# Reading a minibinder's interface with a DUF4864 domain

The starting design is a largely helical, 92-residue minibinder whose fourth helix lies across the target, a DUF4864 domain-containing protein from Alphaproteobacteria.

Target sequence: MRVFLLTLVVVFAATSAKADNSLPETETAAIRTVIQDQLDAFNRDDGVRAFSHASPDIQGIFQTVEVFMTMVRSGYQPVYRSARHEFGQLHVVDGEPIQEVYVTGQDGMAALAVYTMQQQPDGTWKINGCSLYPVPDVSV

Starting design: EKIYPFPFFFFFAKAGKEDPREFAELLLEELEEMREELGVDDSIVETARELLDEILENSEGKDKKEVYQELLEVYFEQMGKLWEKYYEKKEQ

In silico complex, binder last:
């Protein structure tokens, strides 16, 4: 506990023995493909494709591709211009998957991007939220 | 307790469903939680509070969606500044 600077969230996730939940691997792969495709789209400035991965609720908030791209660029630079990423754990909270993605921006800035996913009626996955957190200071 | 210190899922799921003042309060709460997580002084969040208050004070006659976008623009801009300050400190 004292050695974990991410004490509240990570410790509980780690100490909930095998409460790690879970989706079939095919759904996990589909989620990760959506996130990877959006990261690639940001790097190409393909706003139409990047926005297409946002859930209907997110699309309603931002309304246009231009507004969406501007705000991601302003607040989410390592996601907007990622050099590399590694998928972390996937958790299911209240029926919604949360996918951890360790991103390193093209300028070298590292962050933990936490994606909340929403399954559509046709079974496809959309991004319903993304937040950045500092990466824990541990040897990788 | 929490899986993550910031309830980002709550923020996005609630947008467009709350009145603009409640939405602004959620945005400020999220900025403050991130400020604490990043270990940055409170100046950026205090500026955000002033900017959000100005938007709300000048919101009469505006469409609700327009007000939400103005509030979000402040949020994303100030969030970016929090991260910028965090990374600047790490480079020193």
């Amino acid at each position: 506990m004292r050695v974990f600077l991410l004490t509240l969230v990570v410790v509980f996730a780690a100490t909930s023995a095998k409460a790690d939940n879970s989706l079939p691997e095919t759904e996990t792969a589909a989620i990760r493909t959506v996130i990877q495709d959006q990261l690639d789209a940001f790097n190409r400035d393909d706003g139409v494709r990047a926005f297409s991965h946002a859930s209907p609720d997110i699309q309603g908030i931002f309304q246009t591709v231009e507004v969406f791209m501007t705000m991601v660029r302003s607040g989410y630079q390592p996601v907007y211009r990622s050099a590399r990423h590694e998928f972390g754990q996937l958790h299911v909270v209240d029926g919604e998957p949360i996918q951890e993605v360790y991103v390193t921006g093209q300028d070298g800035m590292a962050a933990l991007a936490v994606y909340t996913m929403q399954q559509q009626p046709d079974g496809t996955w959309k991004i319903n939220g993304c937040s950045l957190y500092p990466v824990p200071d541990v040897s990788v | 307790e929490k899986i993550y210190p910031f309830p980002f899922f709550f923020f996005f799921a609630k947008a467009g469903k709350e009145d603009p003042r409640e939405f602004a309060e959620l945005l400020l709460e999220e900025l403050e939680e991130m400020r604490e997580e990043l270990g940055v002084d409170d100046s950026i969040v205090e500026t955000a509070r002033e900017l959000l208050d100005e938007i709300l004070e000048n919101s009469e006659g505006k469409d609700k969606k327009e007000v939400y976008q103005e509030l979000l623009e402040v949020y994303f801009e100030q969030m970016g500044k929090l991260w910028e300050k965090y990374y600047e400190k790490k480079e020193q």

From that helix, Leu72 and Phe76 meet target Met71, with Phe76 also reaching target Phe62 and Tyr76. Binder Trp83, Tyr86, Glu37 and Leu38 gather around target Pro134, while binder Tyr4 rests on target Tyr133.

All structures and binding outcomes here are computed, and none has been checked by experiment. Each round makes replacements in the binder and is compared with the incumbent, the best design so far.

## Round 1: F12P

Q: What happens when proline enters helix 1?

A: Predicted affinity holds steady. Phe12 lies against target Ile58 and Phe62, whereas proline only grazes target Ile58, Ile61 and Asn128 as the binder repositions. The ring appears dispensable, but the starting design stays.

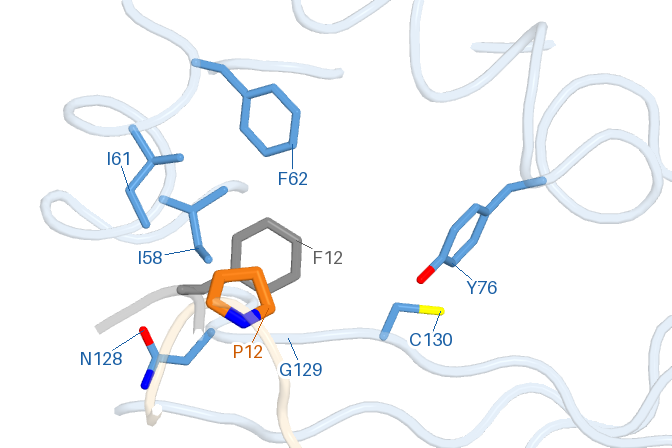
F12P near target Ile58 and Phe62, with the old side chain gray, the new orange and target residues blue. In every panel, a dashed line is a polar contact in that particular model; the description keeps to bonds found in a majority of the models.

## Round 2: K2L, F9L, E37V, Y87F

Q: How do these nonpolar replacements fare?

A: The modelled interface is about as good, so none is kept. Phe87 loses tyrosine's hydrogen bond to the target's Ala110 backbone but adds contact with its Pro78, perhaps an even trade. Val37 still meets target Pro134.

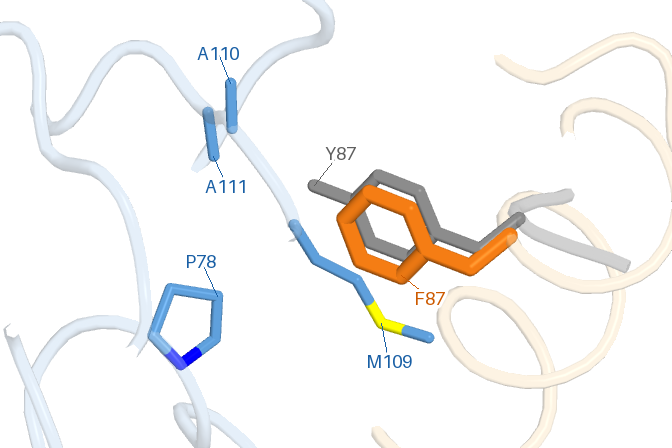
Y87F beside target Pro78, Met109 and Ala110.

## Round 3: A15S, L72S, F76L, Y86R

Q: What follows from reshaping helix 4 and a loop?

A: The variant is predicted to bind far worse and is dropped. It has no reliable placement. Stripping hydrophobic bulk from around target Met71 may contribute, but no replacement is isolated.

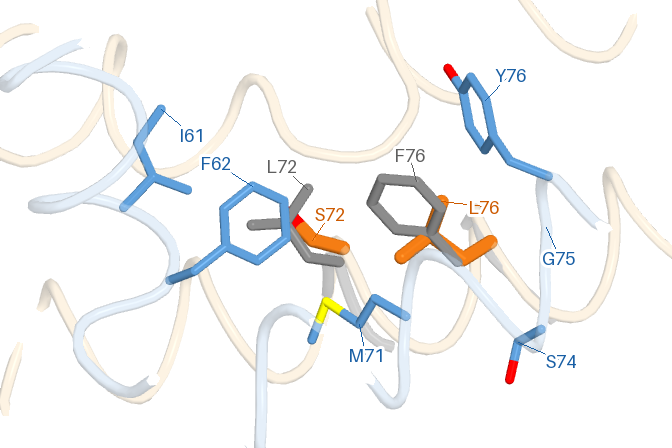
F76L and L72S, overlaid on the earlier pose, near target Phe62, Met71 and Tyr76.

## Round 4: M79Q

Q: Does glutamine suit this helix 4 position?

A: Predicted affinity rises, and Q79 joins the new incumbent. Methionine only brushes target Gly75; glutamine hydrogen-bonds to its backbone in an adjusted pose. An amide satisfying exposed backbone plausibly explains the gain.

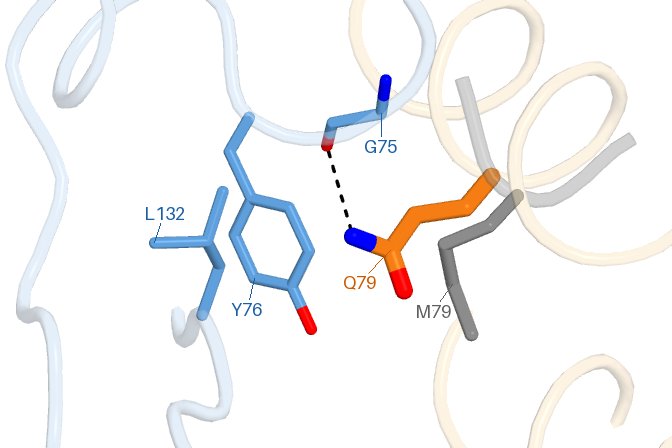
M79Q beside target Gly75 and Tyr76.

## Round 5: F11E, E29D, E37K, F76L

Q: How does leucine at 76 fare alongside altered charges?

A: The modelled interface deteriorates sharply, and the incumbent stays. Leu76 retains phenylalanine's partners, but Lys37 loosens from target Pro134 and binder Phe12 leaves target Ile58 and Phe62. Glu11 makes no lasting target contact, though it might disturb the binder's own fold.

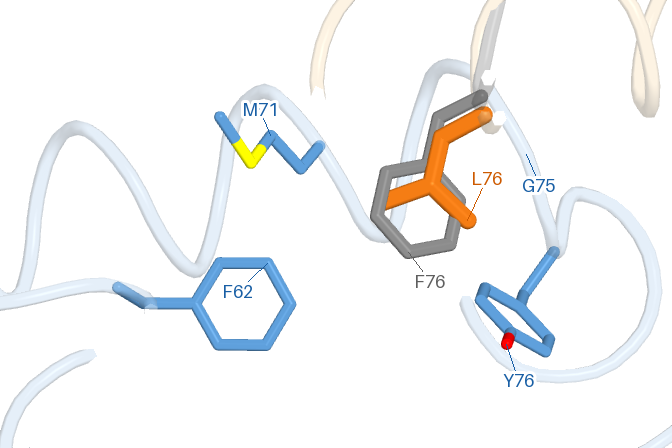
F76L among target Phe62, Met71, Gly75 and Tyr76.

## Round 6: Y4F, F12Y, L72F, F76M

Q: Can these interface residues be exchanged for similar ones?

A: Predicted affinity falls steeply, and the set is discarded. The originals touch target Tyr133, Phe62 and Met71, while the variant finds no dependable position. Shape may matter as much as hydrophobicity, though the cause is unresolved.

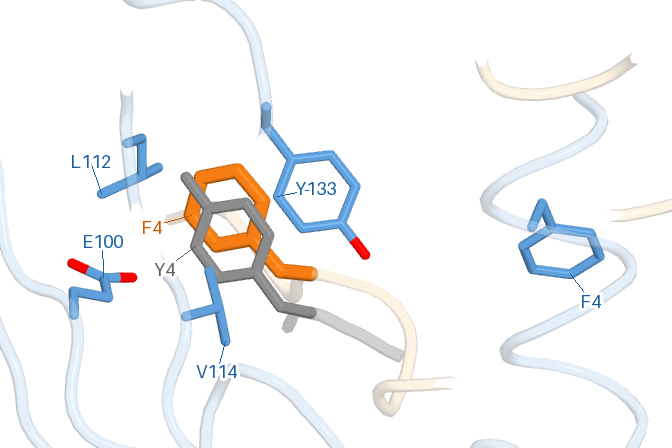
Y4F near target Glu100, Val114 and Tyr133.

## Round 7: E73M

Q: What does methionine do in place of this helix 4 glutamate?

A: Predicted binding is essentially unchanged, so it is not kept. Glutamate skims target Met71, while methionine settles against Thr70 and Met71 there. Extra contact alone brings no clear gain.

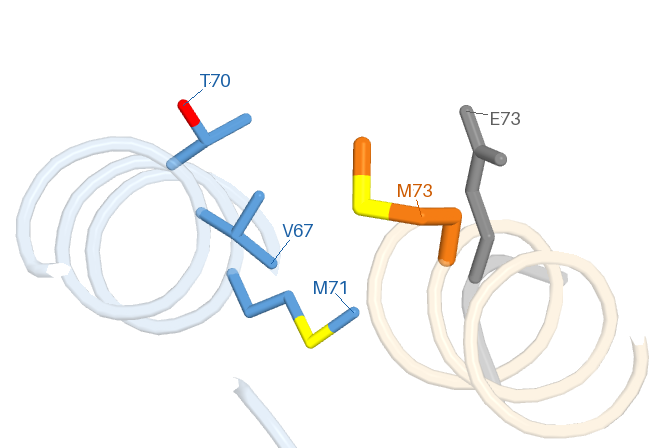
E73M beside target Val67, Thr70 and Met71.

## Round 8: K89M

Q: Does a replacement near the binder's end matter?

A: Predicted affinity stays level, and the incumbent remains. Neither side chain makes lasting contact with the target, which probably explains the indifference.

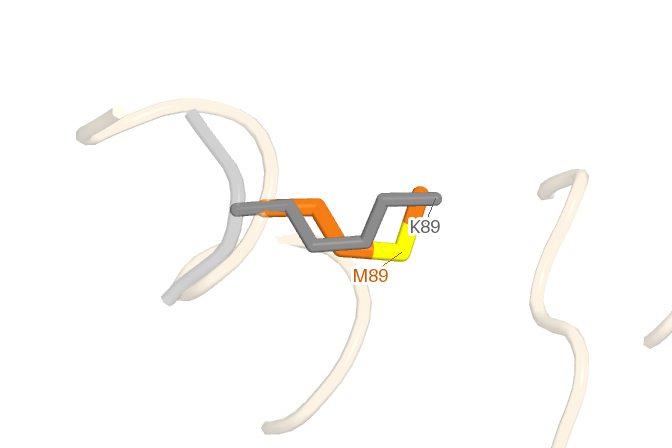
K89M, with no target residue close enough to draw.

## Round 9: E30N, M34I, E37V, Y87W

Q: What comes of a larger ring at 87 and a revised helix 2?

A: The variant is predicted to bind about equally and is set aside. Trp87 preserves the contact with target Met109 and the bond to its Ala110 backbone, adding target Pro78. Val37 keeps target Pro134; positions 30 and 34 lack steady contacts.

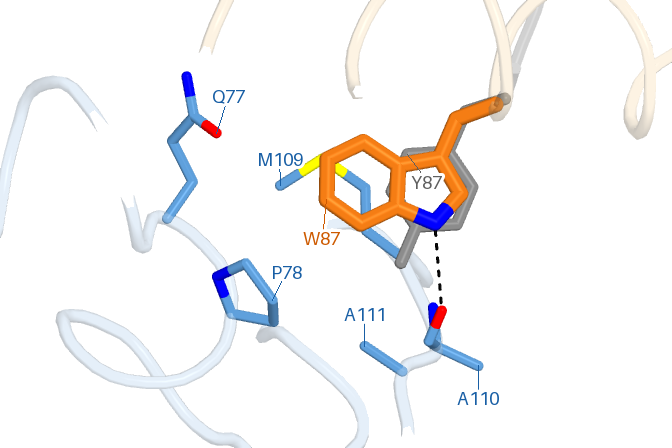
Y87W beside target Pro78, Met109 and Ala110.

## Round 10: Y4L, F8W, F9V, E37K

Q: How does reworking the N-terminal segment and position 37 turn out?

A: The design is predicted to bind worse and is dropped. Tyr4 covers target Glu100, Leu112, Val114 and Tyr133; leucine offers only a backbone hydrogen bond to the last. Positions 8 and 9 disengage, and Lys37 moves from target Pro134 to Tyr133. The lost packing is a plausible cause.

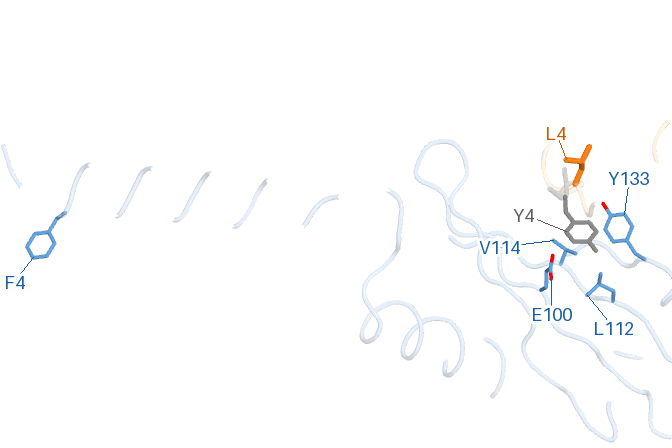
Y4L near target Glu100, Leu112, Val114 and Tyr133.

## Round 11: A13S

Q: What does a hydroxyl add in helix 1?

A: The modelled interface neither improves nor deteriorates, leaving the incumbent in place. Alanine has no steady partner, and serine only approaches target Asp57.

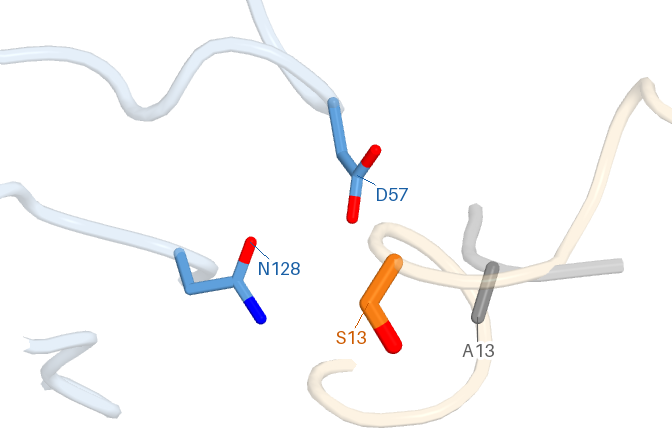
A13S near target Asp57 and Asn128.

## Round 12: I3K, E37V, Q69L, Q79R

Q: What if both helix 4 glutamines change, along with positions 3 and 37?

A: Predicted affinity falls a long way, and nothing carries forward. Hydrogen bonds to the target's Phe62 and Gly75 backbones disappear. Leu69 makes only glancing contacts, Arg79 leans on target Tyr76, and Lys3 gives up target His91. The blame cannot be apportioned.

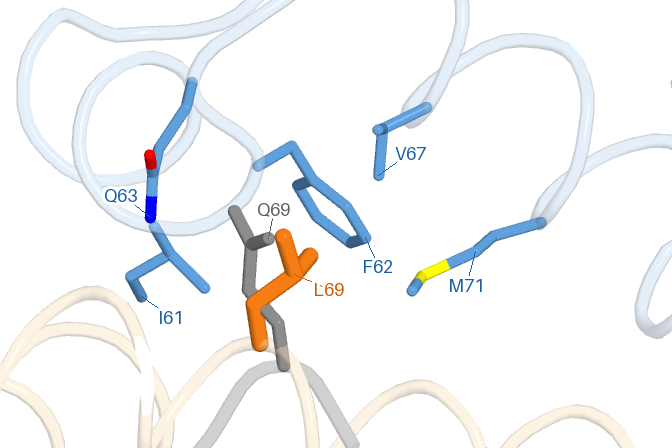
Q69L near target Phe62, Val67 and Met71.

## Round 13: F8Y, E29I, E33Q, F76E

Q: How does a set placing glutamate at 76 fare?

A: It is predicted to bind much worse and is discarded. No trustworthy complex emerges. A carboxylate probably suits the nonpolar surface of target Phe62 and Met71 poorly, although its companions may contribute.

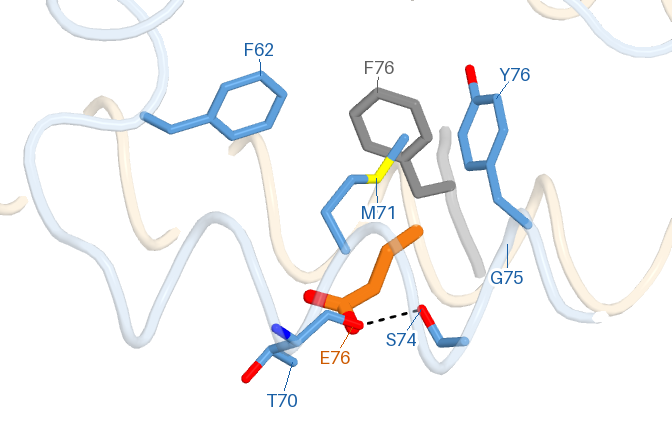
F76E near target Phe62, Met71 and Tyr76.

## Round 14: A13S, E37M, Q69L, E73M

Q: What happens when serine accompanies these hydrophobic replacements?

A: The modelled interface improves, and all enter the new incumbent. Leu69 trades a backbone hydrogen bond for contact with target Phe62 and Val67. Met73 covers both, plus target Thr70 and Met71, while binder Leu72 releases Met71. Met37 spans target Tyr133 and Pro134; Ser13 has no steady partner.

Leu69 and Met73 may form a shared hydrophobic patch. A13S and E73M are each neutral alone, and no single replacement earns the credit.

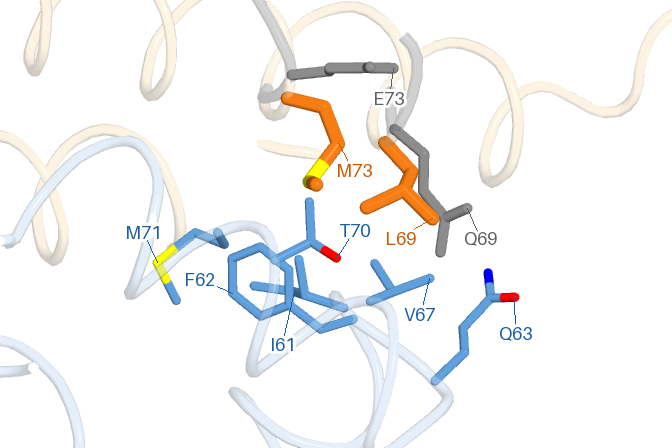
Q69L and E73M beside target Phe62, Val67, Thr70 and Met71.

## Round 15: F9Q, L38I, L69R, Y87F

Q: How does arginine at 69 fare in this company?

A: Predicted affinity falls heavily, so the incumbent stands. Arg69 hydrogen-bonds to target Gln63 and the Ile61 backbone but abandons Val67. Ile38 loosens from target Pro134, Phe87 loses its hydrogen bond, and position 9 shifts from target Asn128 to Thr116. The new polar contacts apparently cannot compensate.

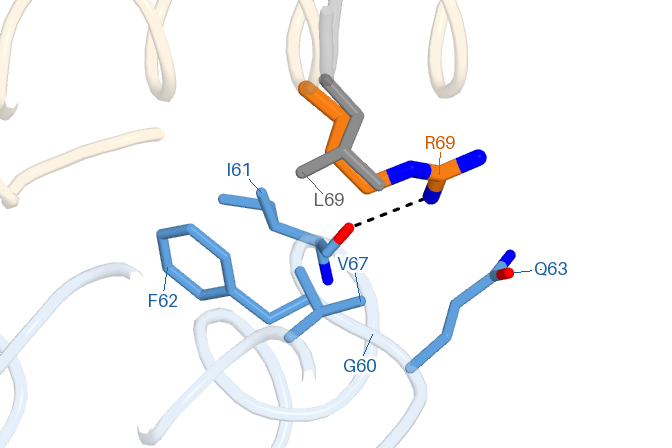
L69R near target Ile61, Phe62, Gln63 and Val67.

## Round 16: F12Y, M73Y, F76R, Y86L

Q: What follows from arginine at 76 and rearranged tyrosines?

A: The variant is predicted to bind far worse and is dropped. Its placement is too uncertain to interpret. Met73 and Phe76 both cover target Phe62 and Met71, so disrupting that patch is one possible cause.

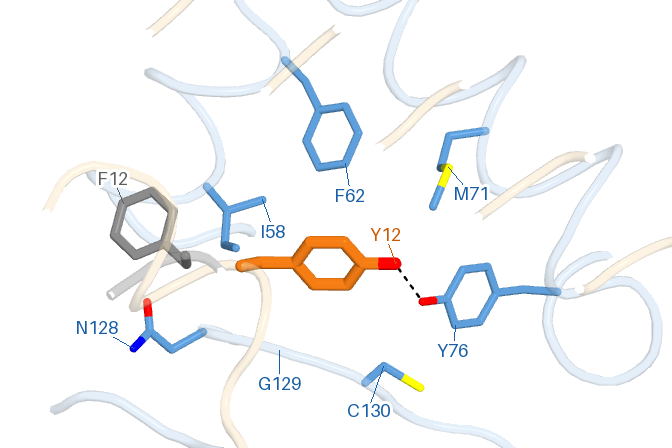
F12Y near target Ile58, Phe62 and Tyr76.

## Round 17: F76K

Q: What does lysine alone do here?

A: Predicted affinity falls drastically, and Phe76 stays. The model can no longer place the binder with confidence. This isolates position 76: a flexible, charged chain seems a poor substitute for a ring among target Phe62, Met71 and Tyr76.

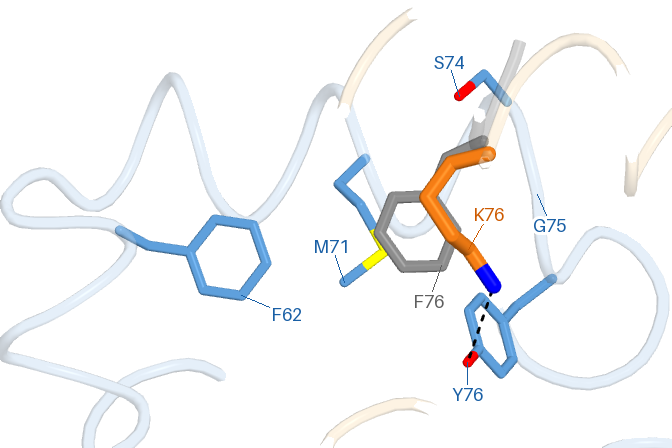
F76K near target Phe62, Met71 and Tyr76.

## Round 18: L38S

Q: Can serine stand in for this helix 2 leucine?

A: The modelled interface deteriorates greatly, so Leu38 remains. Serine hardly reaches target Pro134, and binder Met73 loses target Val67, despite a new hydrogen bond from binder Glu30 to target Ser131. Leucine's bulk and shape probably help seat the binder.

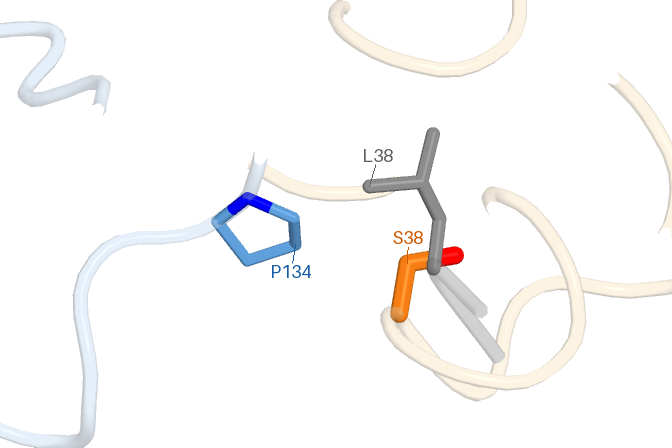
L38S beside target Pro134.

## Round 19: F12P

Q: How does proline at 12 fare in the present incumbent?

A: Predicted binding is much the same, and the incumbent is retained. Phenylalanine's contact with target Ile61 fades to a light touch, again suggesting that this ring contributes little.

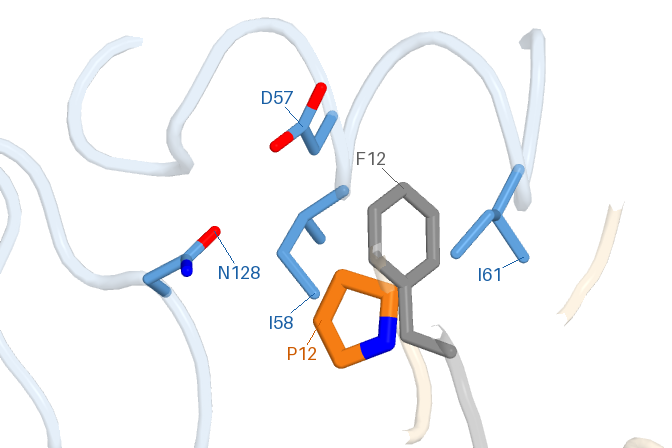
F12P near target Ile58 and Ile61.

## The resulting design

The best design comes from round 14 and carries A13S, E37M, Q69L, E73M and M79Q. It is predicted to bind far better than the start, with a confidently modelled interface.

Final sequence: EKIYPFPFFFFFSKAGKEDPREFAELLLEELEEMREMLGVDDSIVETARELLDEILENSEGKDKKEVYLELLMVYFEQQGKLWEKYYEKKEQ

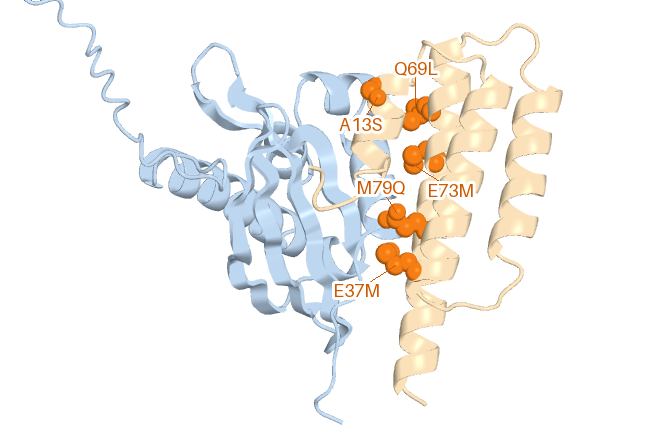
The final complex, target pale blue and binder pale orange, with side chains that differ from the start as orange spheres.

## What this target wants

The predictions favor hydrophobic cover at two sites. Around target Phe62, Val67 and Met71, that means binder Phe76, accompanied by Leu69 and Met73. Around target Tyr133 and Pro134, it means Leu38, with Met37, Trp83 and Tyr86, whose individual contributions are untested.

Between these sites, Gln79 offers an amide to the target's Gly75 backbone. At the edges, the models support keeping Tyr4 against the target's strands and an aromatic residue at 87. Position 12 tolerates proline, and 89 tolerates methionine.

The predictions most clearly disfavor lysine at 76 and serine at 38. Every set that replaces Phe76 also fares far worse, so its ring is best preserved, and added hydrogen bonds should not be expected to make up for lost packing.